# Designing a minibinder against a CxxH/CxxC protein

The site on this CxxH/CxxC protein poses a mixed chemical problem. Aliphatic and aromatic side chains lie among charged groups and exposed backbone, so a binder must cover nonpolar surface while compensating the polar atoms it takes out of water.

Target sequence: MARLLCKCGEYLSTVEAPNDVQLHVYTDKEWDDIINMGDLIDPLSIPDPKNEVWHCTNCGRIYVFNEDNTVKRIYSLEEDTEK

Starting minibinder, 94 residues: GSPLYKVKVEIKKIKKDRTLYIITAGNTRINIDKEYDDVWVVIYRDGDPLLKFDKDMLENLPEVKSAVKNFDTDEDLIQVGIELLKNLGVRVEN

This is the structural model for those sequences.
Amino acid sequence: MARLLCKCGEYLSTVEAPNDVQLHVYTDKEWDDIINMGDLIDPLSIPDPKNEVWHCTNCGRIYVFNEDNTVKRIYSLEEDTEK
Amino acid sequence: GSPLYKVKVEIKKIKKDRTLYIITAGNTRINIDKEYDDVWVVIYRDGDPLLKFDKDMLENLPEVKSAVKNFDTDEDLIQVGIELLKNLGVRVEN
């Protein structure tokens, strides 16, 4: 959990639960493992994603964190192709 | 030797029970967000976030733990910022 100032100026927060900032991102392979855990799945048994991922609700930037909370990668929208 | 940077401190009272401390030196910025007894920190370099900490992580940093006993006062949190700058290798003016 934390609050982070995005480069666009929007202040992002995952302190609130639930929030619109944190994404739960799994590969399709990881997702397949989850849905095959059994006929009924205990929500508390669902593993956390490998990497923590946030999205900026203002500019759409994606922040990917390593397990040690260092920033692994920042993705930004490419040039708008809509005209 | 390495250059010495002046430390700049800005304190923003966001709400009655939430304060944002902004500690900068050179290209490094430490944002410390205190809300009630919770503390969250983000370190930026050249405007890019590099690392996020919570209170538990701060309490386990040896340099912070030895220098700051509590996270209660403005002075406590400013000192946290200064210790984090030093831990990152930023040489600061006293």

All structures and effects described here come from computation rather than laboratory measurement. Each design is compared with the parent sequence, the best one up to that point, and replacements carry forward only where stated. Target residues are always labelled as such; all others belong to the binder.

## Contacts with the target backbone

Leu50→Arg changes a strand 5 residue whose backbone hydrogen-bonds to that of target Val71. The replacement is predicted to be damaging, and no reliable binding geometry emerges. Arginine has the same backbone groups, so the side chain probably matters too.

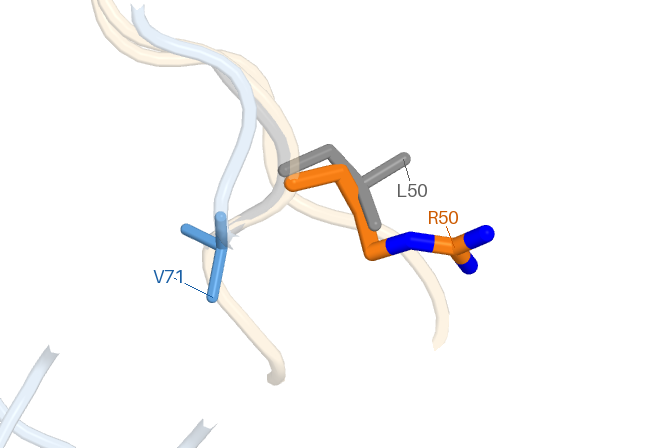
Leu50→Arg is shown near target Val71, with the old side chain gray, the new one orange and the target blue. The close-ups each come from a single predicted structure, whose polar contacts are dashed; some don't hold up in repeat predictions, and the text doesn't count them.

On strand 4, Tyr44→Val removes a residue that rests against target Leu5 and hydrogen-bonds to its backbone. Severe damage is predicted. The complex cannot be modelled with confidence, plausibly because valine has neither tyrosine's reach nor its hydroxyl.

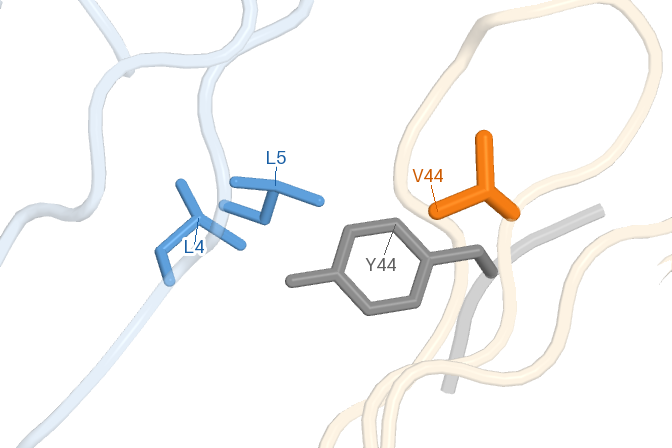
Tyr44→Val is shown with target Leu4 and Leu5.

## Around target Arg3 and Lys7

Arg18→Glu reverses a positive charge on strand 2 that lies against the likewise positive target Arg3. This design is predicted to be damaging. Its placement is uncertain, leaving no contacts to explain why an apparently complementary charge fares poorly.

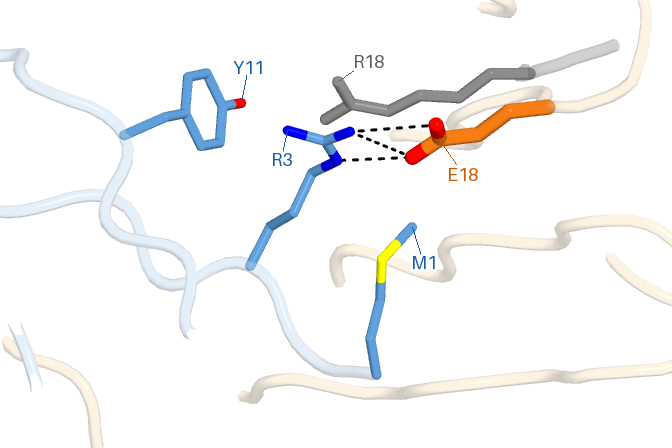
Arg18→Glu appears beside target Met1, Arg3 and Tyr11.

Asp33→Ala + Asp48→Glu alters two salt bridges, to target Arg3 and Lys7 respectively. Together they are predicted to be very damaging, with no dependable model of the complex. Either deleting one carboxylate or extending the other could be responsible.

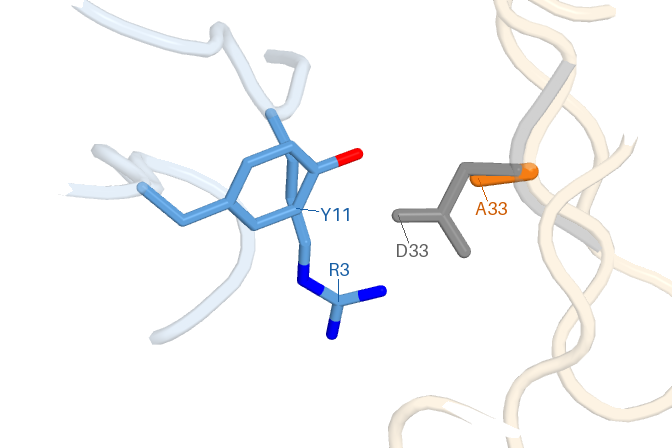
Asp33→Ala is laid onto the parent's pose near target Arg3 and Tyr11.

Arg18→Ser + Val42→Ala shortens side chains that touch target Arg3 and Leu4, respectively. The pair is predicted to be damaging. The binding geometry is unresolved, and this design alone cannot apportion the loss.

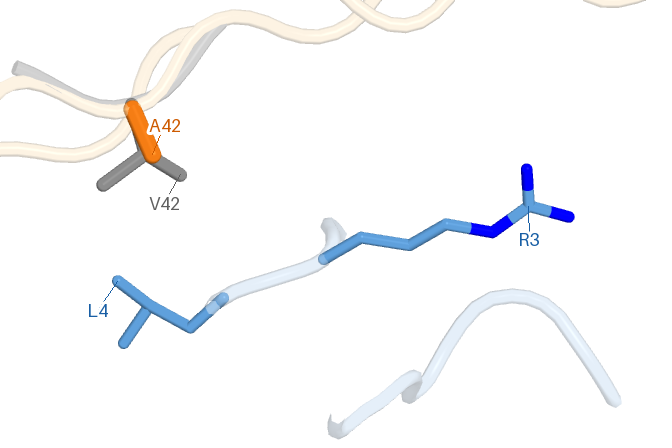
Val42→Ala is drawn with target Arg3 and Leu4.

Glu35→Trp exchanges a strand 3 salt-bridge partner of target Arg3 for an aromatic residue. It is predicted to be highly damaging, and no convincing complex forms. A bulky, neutral indole is probably a poor substitute for the charge pair.

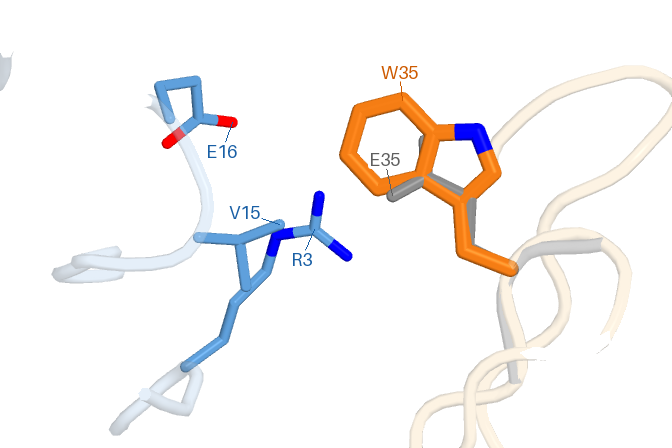
Glu35→Trp is overlaid on the parent's pose beside target Arg3, Val15 and Glu16.

Asp48→Ile puts a hydrocarbon where aspartate pairs with target Lys7. The prediction is severely damaging, with the binder's position left uncertain. Loss of the salt bridge is the likely cause.

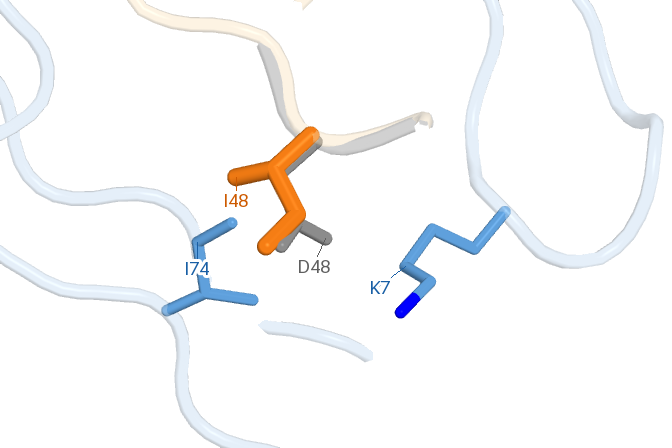
Asp48→Ile is placed on the parent's pose near target Lys7 and Ile74.

## Strand 5 and the surface it covers

Lys52→Trp replaces a residue with several roles: it lies against target Ala2, Trp54, Phe65 and Asn69, pairs with target Glu52, and hydrogen-bonds to target Asn69. The change is predicted to be damaging. No trustworthy geometry results, but tryptophan presumably cannot reproduce lysine's combination of a slender nonpolar stem and a charged tip.

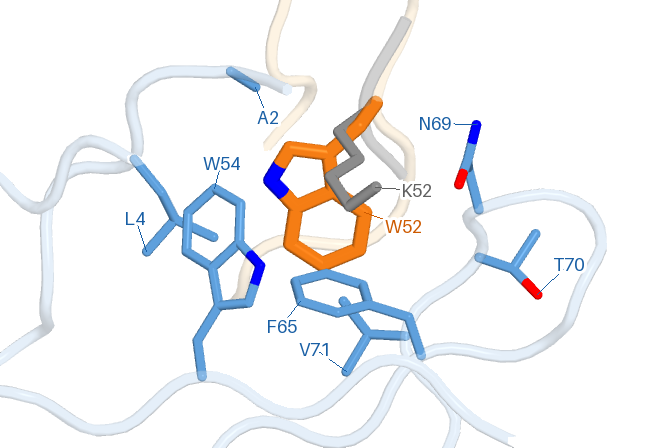
Lys52→Trp is laid onto the parent's pose among target residues including Ala2, Trp54, Phe65 and Asn69.

Pro49→Met changes the residue nestled among target Leu4, Tyr63, Val71 and Ile74. This is predicted to be strongly damaging, and the complex is poorly defined. Proline's compact shape and restricted backbone may matter more than hydrophobicity alone.

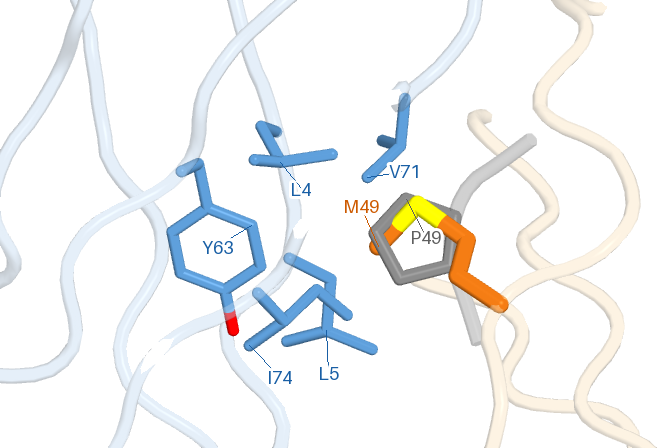
Pro49→Met is shown with target Leu4, Leu5, Tyr63, Val71 and Ile74.

Val41→Ala + Leu51→Gln combines a strand 4 position lacking steady target contact with one that touches target Asn69 and Thr70. The design is predicted to be advantageous. Gln51 keeps those contacts and adds a hydrogen bond to the backbone of target Asp68. An amide may suit this polar loop, although neither replacement is tested alone. Both enter the parent sequence.

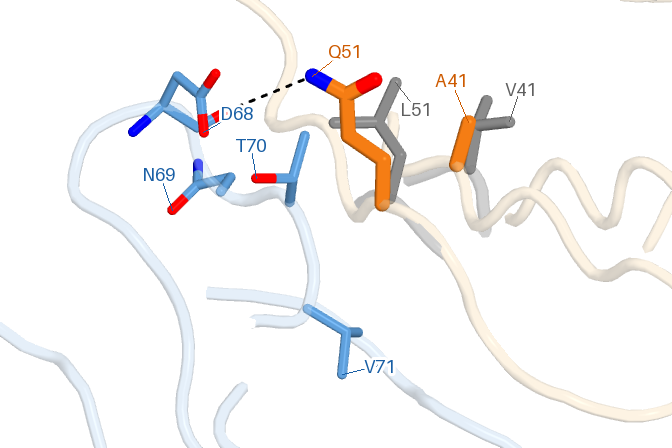
Val41→Ala + Leu51→Gln is shown with target Asp68, Asn69, Thr70 and Val71.

## Across the binder's sheet

Arg18→Tyr substitutes a neutral ring for the positive charge beside target Arg3. It is predicted to be tolerated, with essentially no change, and is not kept. Tyr18 touches target Arg3 and hydrogen-bonds to target Tyr11, but Asp33 loses its salt bridge and Gln51 its contact with target Asn69. Gains and losses may cancel.

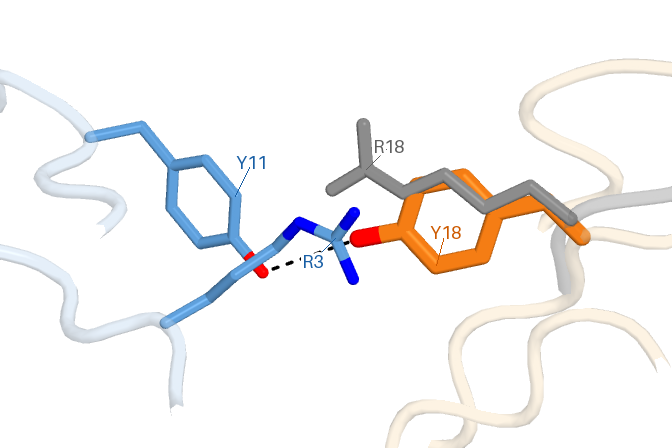
Arg18→Tyr appears with target Arg3 and Tyr11.

In Arg29→Leu + Pro49→Tyr, the outgoing arginine only grazes target Leu5, while the proline occupies the nonpolar patch around target Tyr63. The combination is predicted to be very damaging and yields no reliable complex. Tyrosine may be too large for the patch, though position 29 could contribute.

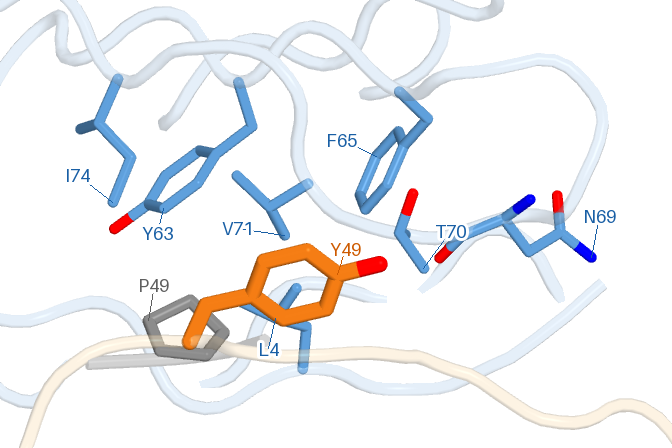
Pro49→Tyr is overlaid on the parent's pose near target residues including Leu4, Tyr63, Val71 and Ile74.

Trp40→Tyr + Lys52→Ala changes both the ring covering target Ala2, Arg3 and Val15 and the lysine paired with target Glu52. Heavy damage is predicted, and the binding arrangement is unclear. Reduced nonpolar coverage and a missing salt bridge are plausible causes that cannot be separated here.

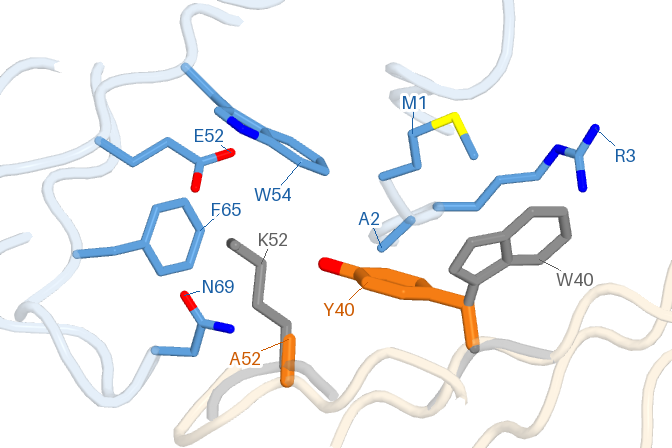
Trp40→Tyr + Lys52→Ala is placed on the parent's pose near target residues including Ala2, Arg3, Glu52 and Trp54.

Arg18→Ser, now alone, shortens the side chain lying against target Arg3. The replacement is predicted to be advantageous and joins the parent sequence. Ser18 scarcely reaches target Arg3, while Asp33 settles against that arginine and Gln51 loses contact with target Asn69. Given the glutamate and tyrosine results, a small neutral residue may relieve repulsion without disturbing the nearby salt bridges.

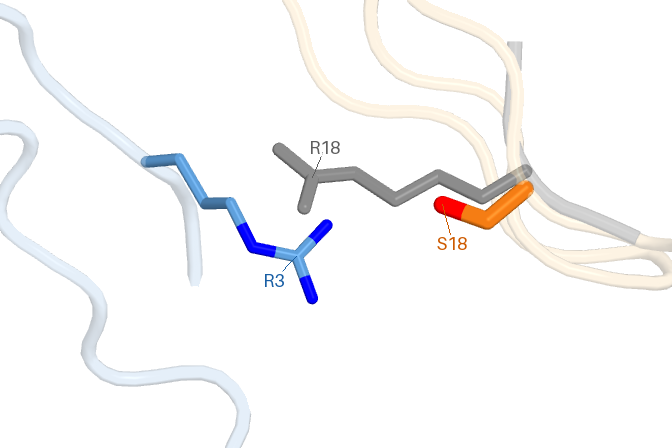
Arg18→Ser is drawn beside target Arg3.

## Side chains along strands 4 and 5

Leu20→Arg + Leu50→Val alters a strand 2 residue that brushes target Tyr11 and the backbone partner of target Val71. This pair is predicted to be severely damaging. Arg20 hydrogen-bonds to target Tyr11 and Val50 keeps the backbone bond, but Lys15 now approaches the like charge of target Arg3. Asp33, Trp40 and Pro49 lose packing against target Arg3, Val15 and Val71, respectively, suggesting a shift that either replacement could cause.

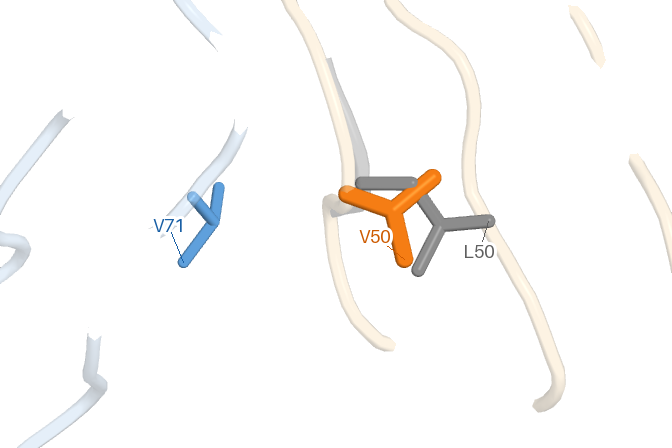
Leu50→Val is shown next to target Val71.

Leu50→Ala trims that same backbone partner of target Val71 on its own. It is predicted to be highly damaging. The backbone bond survives and Asp48 gains packing against target Lys7, but Pro49 loses target Val71 and Asp33 its hydrogen bond to target Tyr11. Leucine may support the sheet's positioning indirectly.

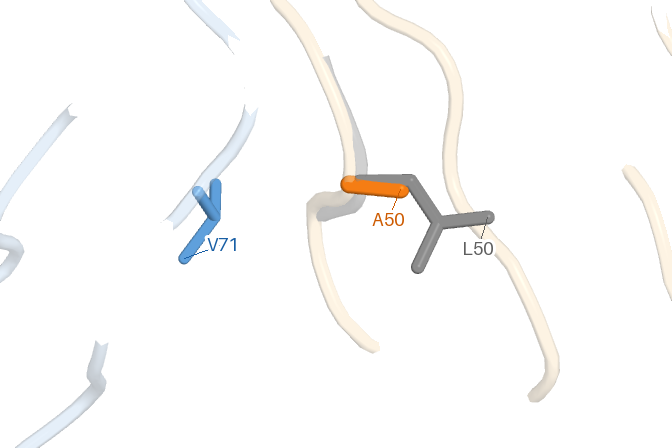
Leu50→Ala appears opposite target Val71.

Lys52→Trp, applied to the current parent sequence, again replaces the partner of target Glu52. Here it is predicted to be strongly damaging. Tryptophan retains lysine's packing partners and the backbone bond to target Asn69, and also reaches target Met1. The salt bridge and the other hydrogen bond to target Asn69 disappear, which probably outweighs the added contact.

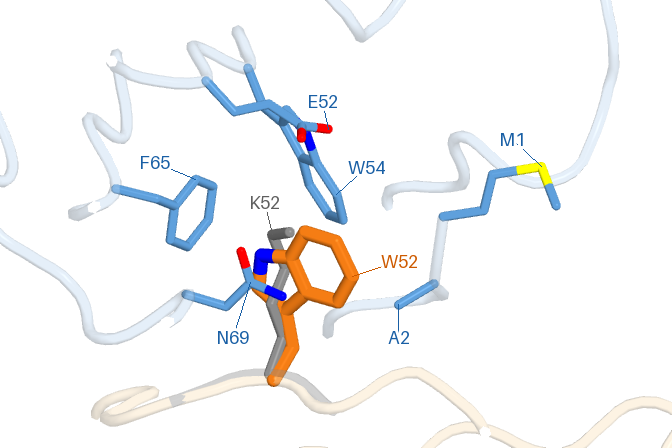
Lys52→Trp is shown with target Met1, Ala2, Glu52, Trp54, Phe65 and Asn69.

Val42→Ser introduces a hydroxyl where valine now only skims target Arg3 and Leu4. The design is predicted to be advantageous and becomes the parent sequence. Serine's contacts are equally faint, but Tyr44 gains target Leu4, Pro49 trades target Val71 for target Lys7, and Asp33 loses packing against target Arg3. These shifts do not clearly explain the gain. Since alanine here was part of a damaging pair, the hydroxyl may matter more than size.

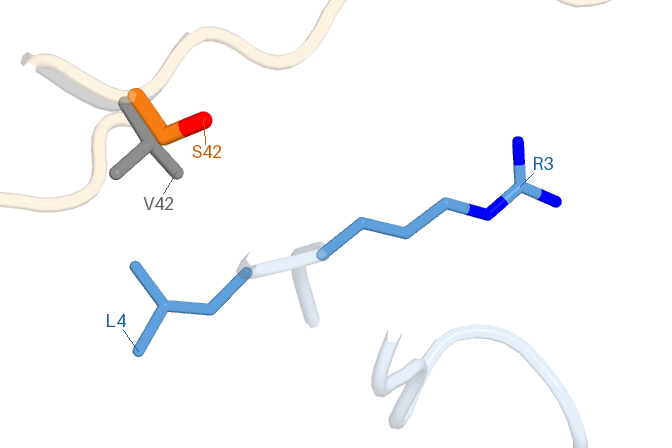
Val42→Ser is drawn with target Arg3 and Leu4.

## The whole interface

The best design carries Arg18→Ser + Val41→Ala + Val42→Ser + Leu51→Gln. Together these are predicted to be strongly advantageous over the start, and the interface is modelled with confidence.

Final sequence: GSPLYKVKVEIKKIKKDSTLYIITAGNTRINIDKEYDDVWASIYRDGDPLQKFDKDMLENLPEVKSAVKNFDTDEDLIQVGIELLKNLGVRVEN

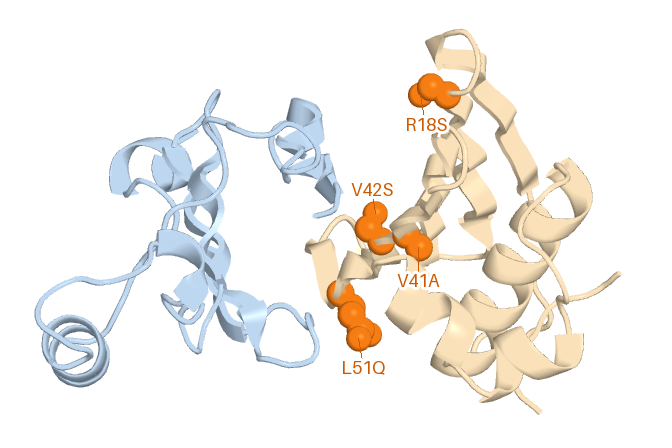
The final complex shows the target in pale blue, the binder in pale orange and the side chains that differ from the start as orange spheres.

The predictions favor a sheet that meets the target's positive charges with carboxylates: Asp33 and Glu35 for target Arg3, and Asp48 for target Lys7. Aromatic Trp40 and Tyr44 cover the target's N-terminal segment and hydrogen-bond to its backbone. Strand 5 does best with compact proline at 49, leucine at 50, and lysine at 52, which combines packing with a salt bridge to target Glu52. Small, neutral serine is preferred at 18 and 42, and glutamine at 51 is favored in company with Ala41.

They argue against either charge at 18, nonpolar replacements for the acids, larger residues at 49, tryptophan at 52, and shrinking Tyr44 or Leu50, even though the latter meets the target through its backbone.